Side-chain changes in a minibinder against EngB

The target is the probable GTP-binding protein EngB, from bacteria. Its site combines a largely nonpolar helical surface with neighbouring loops that offer charged side chains and exposed backbone. The binder is an 89-residue helical miniprotein.

Target sequence: MKGEYVNSPFFVMRNLRFSDMLQIKEVTFVKSITSVKHRPKPLLPEFSFAGRSNVGKSSLINCLLNRNRLAKVSKSPGKTQTLNYFLVNQQFFLVDLPGYGFARVPPAEQNRWKRMIENYLINNKSLCMLYVLVDALVGPKKNDFQLFEWLQFEEIPYQLILTKTDRIGRQKQQQRAVELRQLLNLNNVDSRVILFSSKTKAGRQELLNHMAECLTICKTYKDAFF

Starting binder: DDRADRVEAAAIIIRAARDYFLESNDRPARIFGALLRRGFRRAIRSGDDDRLLRLAEALIKHAGPIVRERLRSVPLTARIRRVIREEFR

Predicted structure:
């Protein structure tokens, strides 16, 4: 009997097969909602994307799903106040969360957006992973840190993605990733920041692989996690 | 009584598993740890003792050797150590 085999963390995780790797074969827009109680049926694992307005979220979603205009880029404050559901491979939902951090939005509307996102994240048993986007050149802003602090306090798992990485050199990309990891003390989440560019498609396969790993775990341990 | 002891033991099992997986150098292990942490917090906040018991039982079923190895370094009372040995085989 191999004692190392019985006690090895790799044995448990090695049973998560590469055959569960994700390829995007089918994507359908399902609906826009303003409350998690109206989410599509049947319930499926959800992968949600959040970030400040203009962080490149719509471009990333379109790049990830191999579609040109599936998620529209919004330049108007307040126009993206819905949760937009896309069914992928008949297996999971991709959920486009409203952007935050518009400078000219009244405080009451900012609070309504915050409340909608918080209600979705807390009251959603189908949430498998939240991806939070930060512009690699701009870096995180006050609203981003407020979200990170809240996510950490609520112990909601999230994965950071640096977007628009084509706008800075490779050394600066790595420096920004290290800075964010250290600043956020990400021992409570996957500490590796995903570097992404919708322009070059850099990071697309790594993000798909991350989603596949999450999906496999969520399906395998459904009763424990959901 | 016995139920309270089982719930306490379940929480100890879950915390040990959570910490072990969150500390891993392996990404799937860290993702598993993060999702486990969320599930544990939700069960605690809702006072759902049955969910805590089911979660601990699932951890023993699917990762028992890892959990038991981690628990060897956790200071446990004799009472709780016996509950874990007898009720979470």

All structures and binding outcomes here are computed, and none is measured in a laboratory. Each variant is built on and compared with the incumbent, the best design so far. Changes always refer to binder residues.

As a result of D26E, L35D and R41H, predicted affinity falls sharply. No reliable pose emerges, so only the old contacts can guide interpretation. The binder's loop residue D26 lies against target F10, while in helix 2, L35 covers target I217 and F225, and R41 forms salt bridges with target E154 and E155. Burying a carboxylate and removing a positive charge could both be costly.

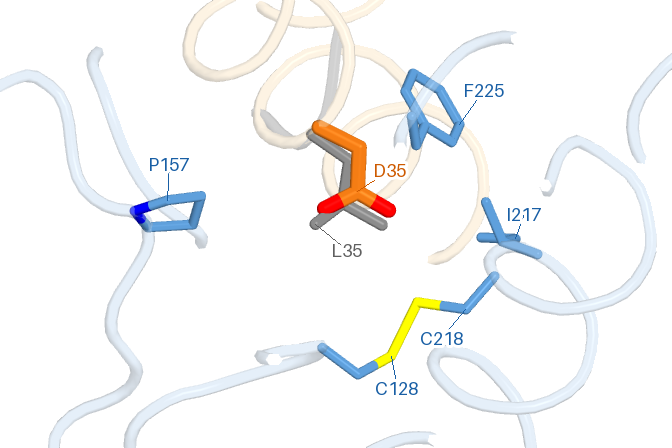
L35D laid onto the earlier design's pose near target I217 and F225, with the old side chain gray, the new one orange and target residues blue. Here and below, any dashes link polar atoms that lie close in one sampled model; some don't hold up in repeat predictions, and the text doesn't count them.

The R27Y, R38H and R42Q variant is thought to leave the binder about as able to bind, and is not kept. All three positions lie in helix 2. Y27 trades a salt bridge with target E213 for a hydrogen bond to target H210. H38 loses the arginine's hydrogen bonds to the target backbone, while Q42 replaces a like-charge encounter with target K125 by a bond to the backbone of target N124. Gains and losses may cancel.

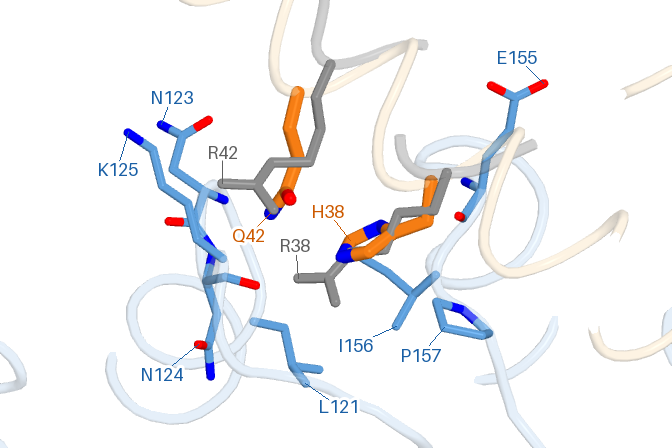
R38H and R42Q near target N124, K125 and P157.

Binding after R27E, R30N, R41A and L55Y is predicted to be greatly reduced. E27 finds a salt bridge with target R192, and Y55, in helix 3, reaches target F225. However, the original salt bridges from positions 27, 30 and 41 to the target's acidic residues all disappear, which probably outweighs these gains.

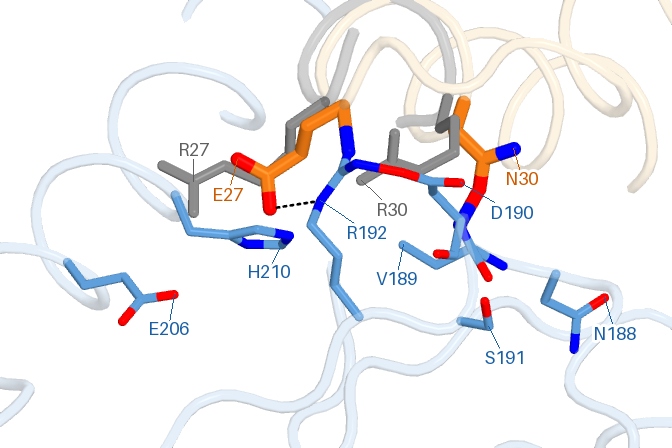
R27E and R30N near target D190, R192 and H210.

With R41A, R45V and I66S, modelled affinity decreases. A41 still touches target E155, but neither it nor V45, further along helix 2, can pair with target E154 as the arginines do. S66, in helix 3, gives up only a marginal contact, so the lost charges are the likelier cause.

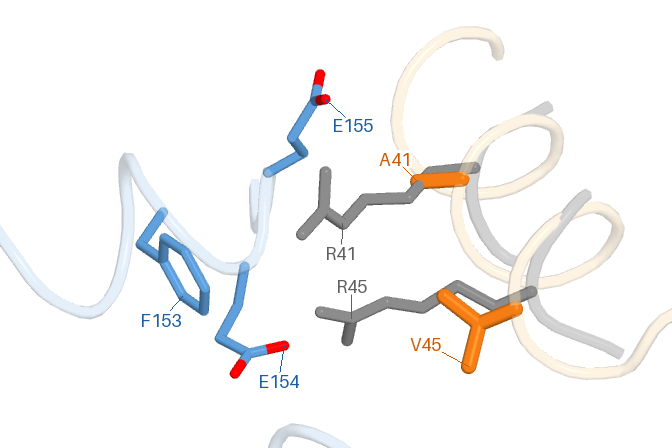
R41A and R45V beside target F153, E154 and E155.

The R27A, R41E and I66Y variant is expected to be far less able to bind, and its placement is uncertain. Alanine cannot keep the salt bridge to target E213, and E41 would bring negative charge up to target E154 and E155, where repulsion is plausible.

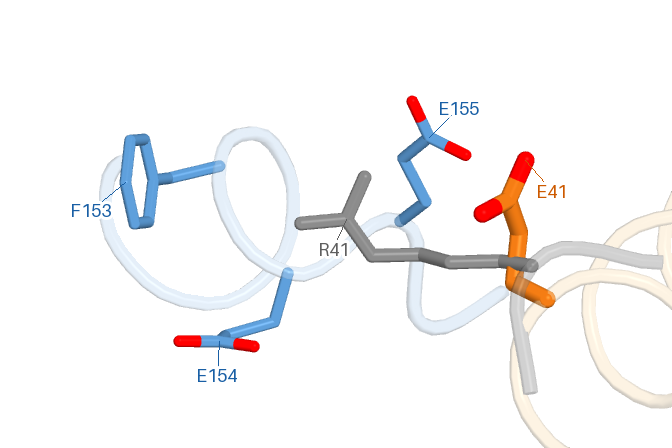
R41E with target F153, E154 and E155.

The forecast for binding after N25H, F32Y, L36F and E69Q is a steep decline, again without a dependable pose. Binder positions 25 and 69 have no stable target contact in the incumbent, whereas F32 and L36, in helix 2, both meet target F225. An added hydroxyl and a bulkier ring may fit this nonpolar surface poorly.

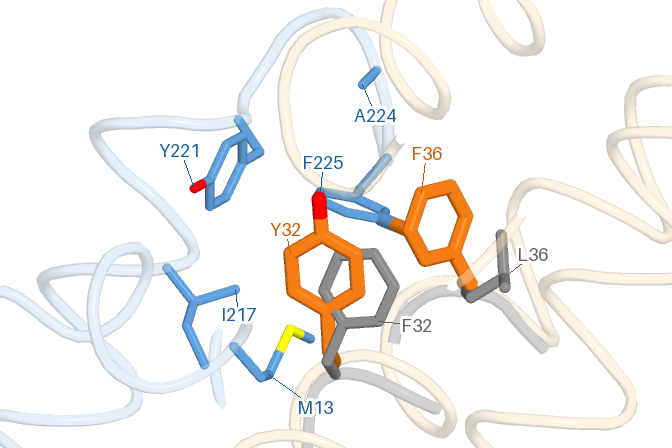
F32Y and L36F near target M13, Y221 and F225.

As a result of A58N alone, predicted affinity increases, and this variant becomes the incumbent. The helix 3 alanine makes no lasting contact, but asparagine hydrogen-bonds to the backbone of target A224 and rests against target F225. A short amide seems well suited to the exposed backbone at this helix end.

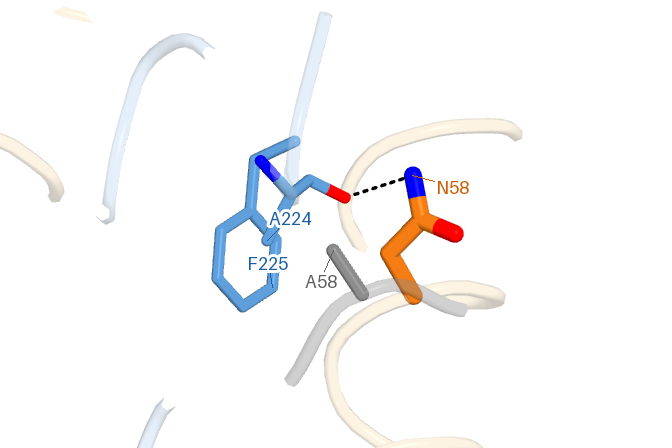
A58N beside target A224 and F225.

The D26Y, R27Y, R38L and N58Q variant is thought to bind much more weakly. Y26 only grazes target M13, and Y27 makes hydrogen bonds but forfeits salt bridges to target D190 and E213. L38 cannot bond to the backbone of target L121 and N124, and the longer Q58 loses the bond to target A224. These polar losses may add up.

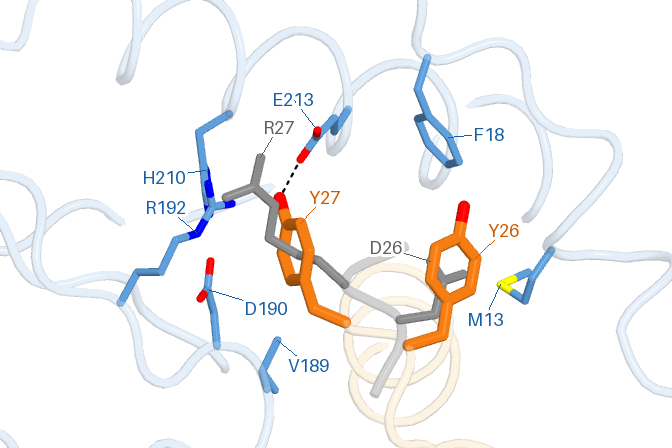
R27Y and D26Y near target M13, D190, R192 and E213.

Binding after R41M, R45S, L55P and L59Y is computed to drop steeply, and the pose shifts. M41 and S45 abandon the salt bridges to the target's glutamates. In helix 3, Y59 meets target P9 where leucine met target F225, and P55 leaves the interface. Proline may also distort that helix.

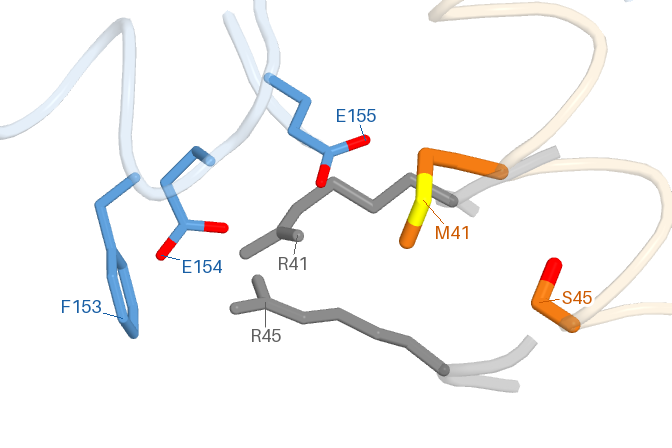
R41M and R45S beside target E154 and E155.

With R27Y, F32Y, H62W and A63G, expected affinity decreases. Y27 again exchanges salt bridges for hydrogen bonds, and Y32 contacts target P9 in place of F10. In helix 3, W62 gains a backbone bond to target S8 but leaves target F225, while G63 nearly loses target F10. The bond from binder N58 to target A224 also goes, so no single cause stands out.

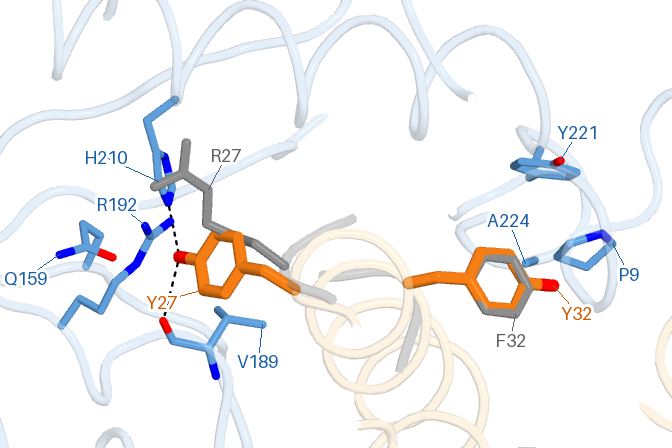
R27Y and F32Y with target P9, Q159, H210 and Y221.

The P28S, R54H and L55M variant is predicted to be better able to bind, and becomes the incumbent. Early in helix 2, S28 keeps proline's contact with target I217 and hydrogen-bonds to target E213 through both side chain and backbone, which proline cannot do. In helix 3, the previously unengaged position 54 now bonds to the backbone of target F225, and M55 lies more fully against that residue. Together these gains appear to outweigh another loss of the bond from binder N58.

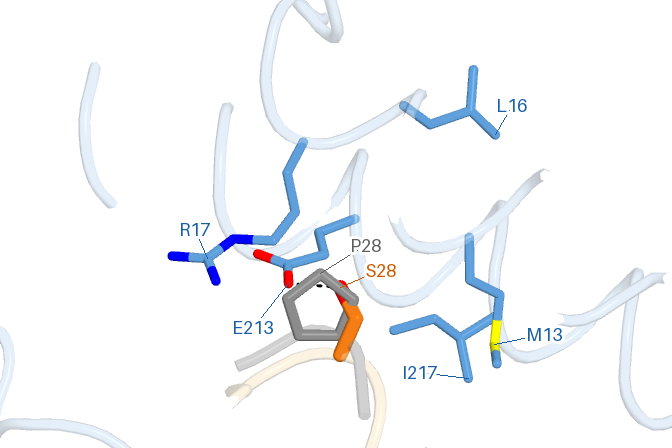
P28S near target R17, E213 and I217.

Binding after R41N is reduced, according to the prediction. Asparagine hydrogen-bonds to target E155, but loses both the salt bridges and the bonds to the backbone of target F153 and E154. This isolated change suggests that polarity is not enough here, and that arginine's reach and charge matter.

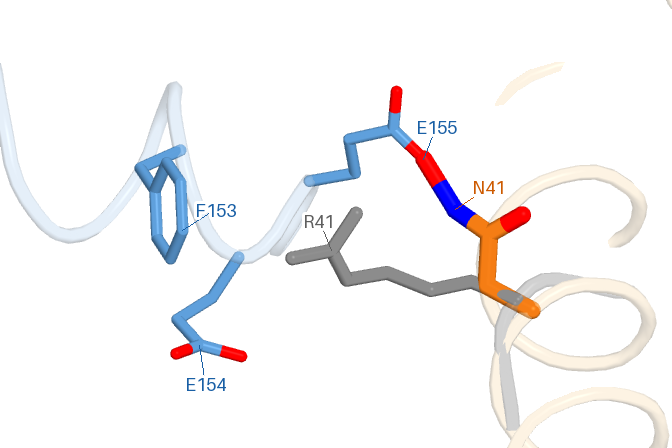
R41N beside target F153, E154 and E155.

As a result of R30K, modelled affinity roughly holds, and the incumbent stays. Lysine loses arginine's hydrogen bond to the backbone of target V189 and merely brushes that loop. The bond therefore seems dispensable, at least while the positive charge remains.

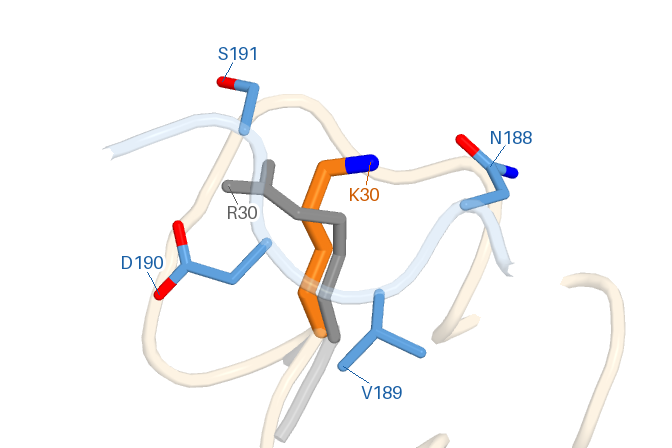
R30K near target N188, V189 and D190.

The R27N, S28D and R30E variant is expected to be far less able to bind. N27 loses the salt bridge to target E213, D28 replaces serine's hydrogen bonds with a like charge beside that same glutamate, and E30 approaches target D190. Repulsion from this acidic patch is a likely explanation.

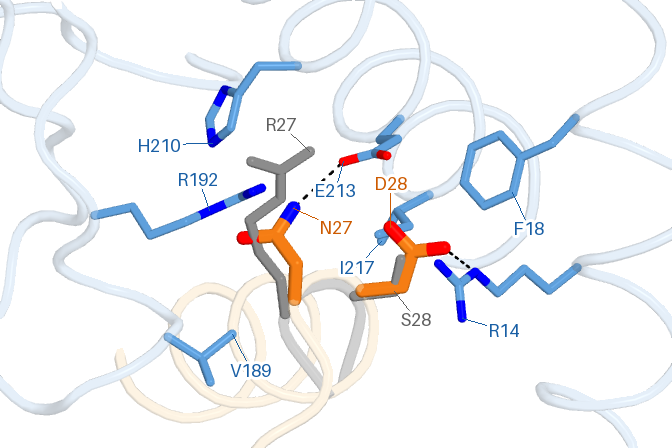
S28D and R27N near target R192, H210 and E213.

Binding after F32A, R38N, L53I and A63L is predicted to improve, and the changes are kept. A32 retains contact with target M13 and F225 while giving up F10, I217 and Y221. N38 bonds to the backbone of target E155 instead of L121 and N124. In helix 3, I53 stays off the interface, and L63 leaves target F10 to skim V12 and Y221. The pose shifts, and binder Y20 gains bonds to the backbone of target N7 and S8. Smaller side chains may permit this reseating, but no change can be credited individually.

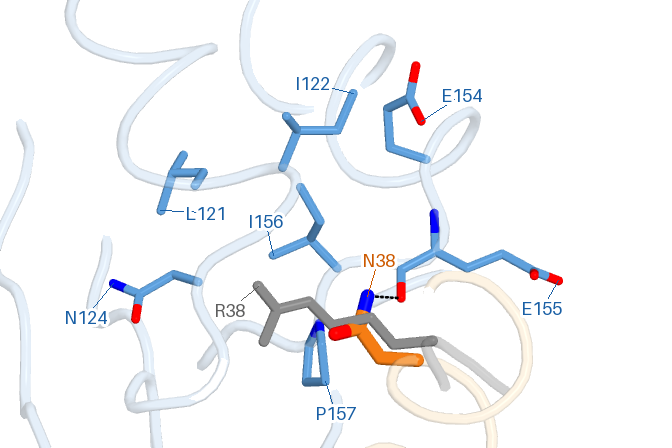
R38N near target N124, E155 and P157.

This variant is the best overall, with a confidently modelled interface and predicted binding far better than at the start. It carries P28S, F32A, R38N, L53I, R54H, L55M, A58N and A63L.

Final binder: DDRADRVEAAAIIIRAARDYFLESNDRSARIAGALLRNGFRRAIRSGDDDRLIHMAENLIKHLGPIVRERLRSVPLTARIRRVIREEFR

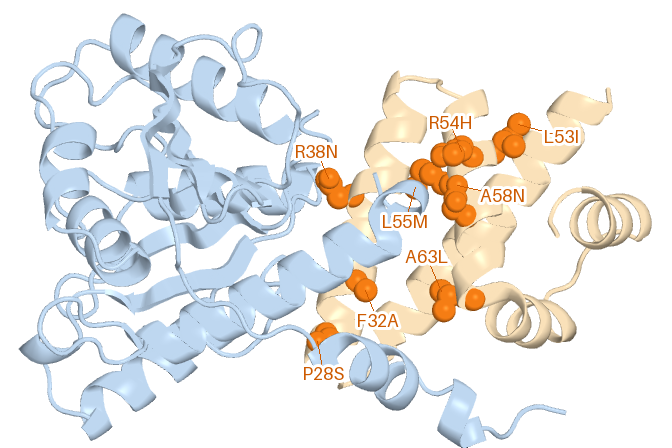
The final complex, with the target pale blue, the binder pale orange and side chains that differ from the start as orange spheres.

The predictions favor a binder with a nonpolar centre and well-placed polar edges. Binder I31, A32, L35, L36, M55 and L59 together cover the surface formed by target M13, C214, I217 and F225. A large side chain is not required at position 32, where alanine appears in the best design and tyrosine only in variants predicted to bind less well.

At one edge, the clearest preference is for binder R41, supported by R45, against target E154 and E155. Every variant replacing R41 fares worse. At another, binder R27 pairs with target D190 and E213 beside a small hydrogen-bonding S28, although one variant tolerates tyrosine at 27. Binder position 30 accepts lysine, and position 38 can do without arginine. Short amides at 38 and 58 and tyrosine at 20 suit the target's exposed backbone, though N58 keeps only close contact with target D223 and A224 in the final pose. The predictions argue against acidic side chains facing either acidic patch, and, less firmly because other changes accompany them, against charge in the nonpolar centre or proline within helix 3.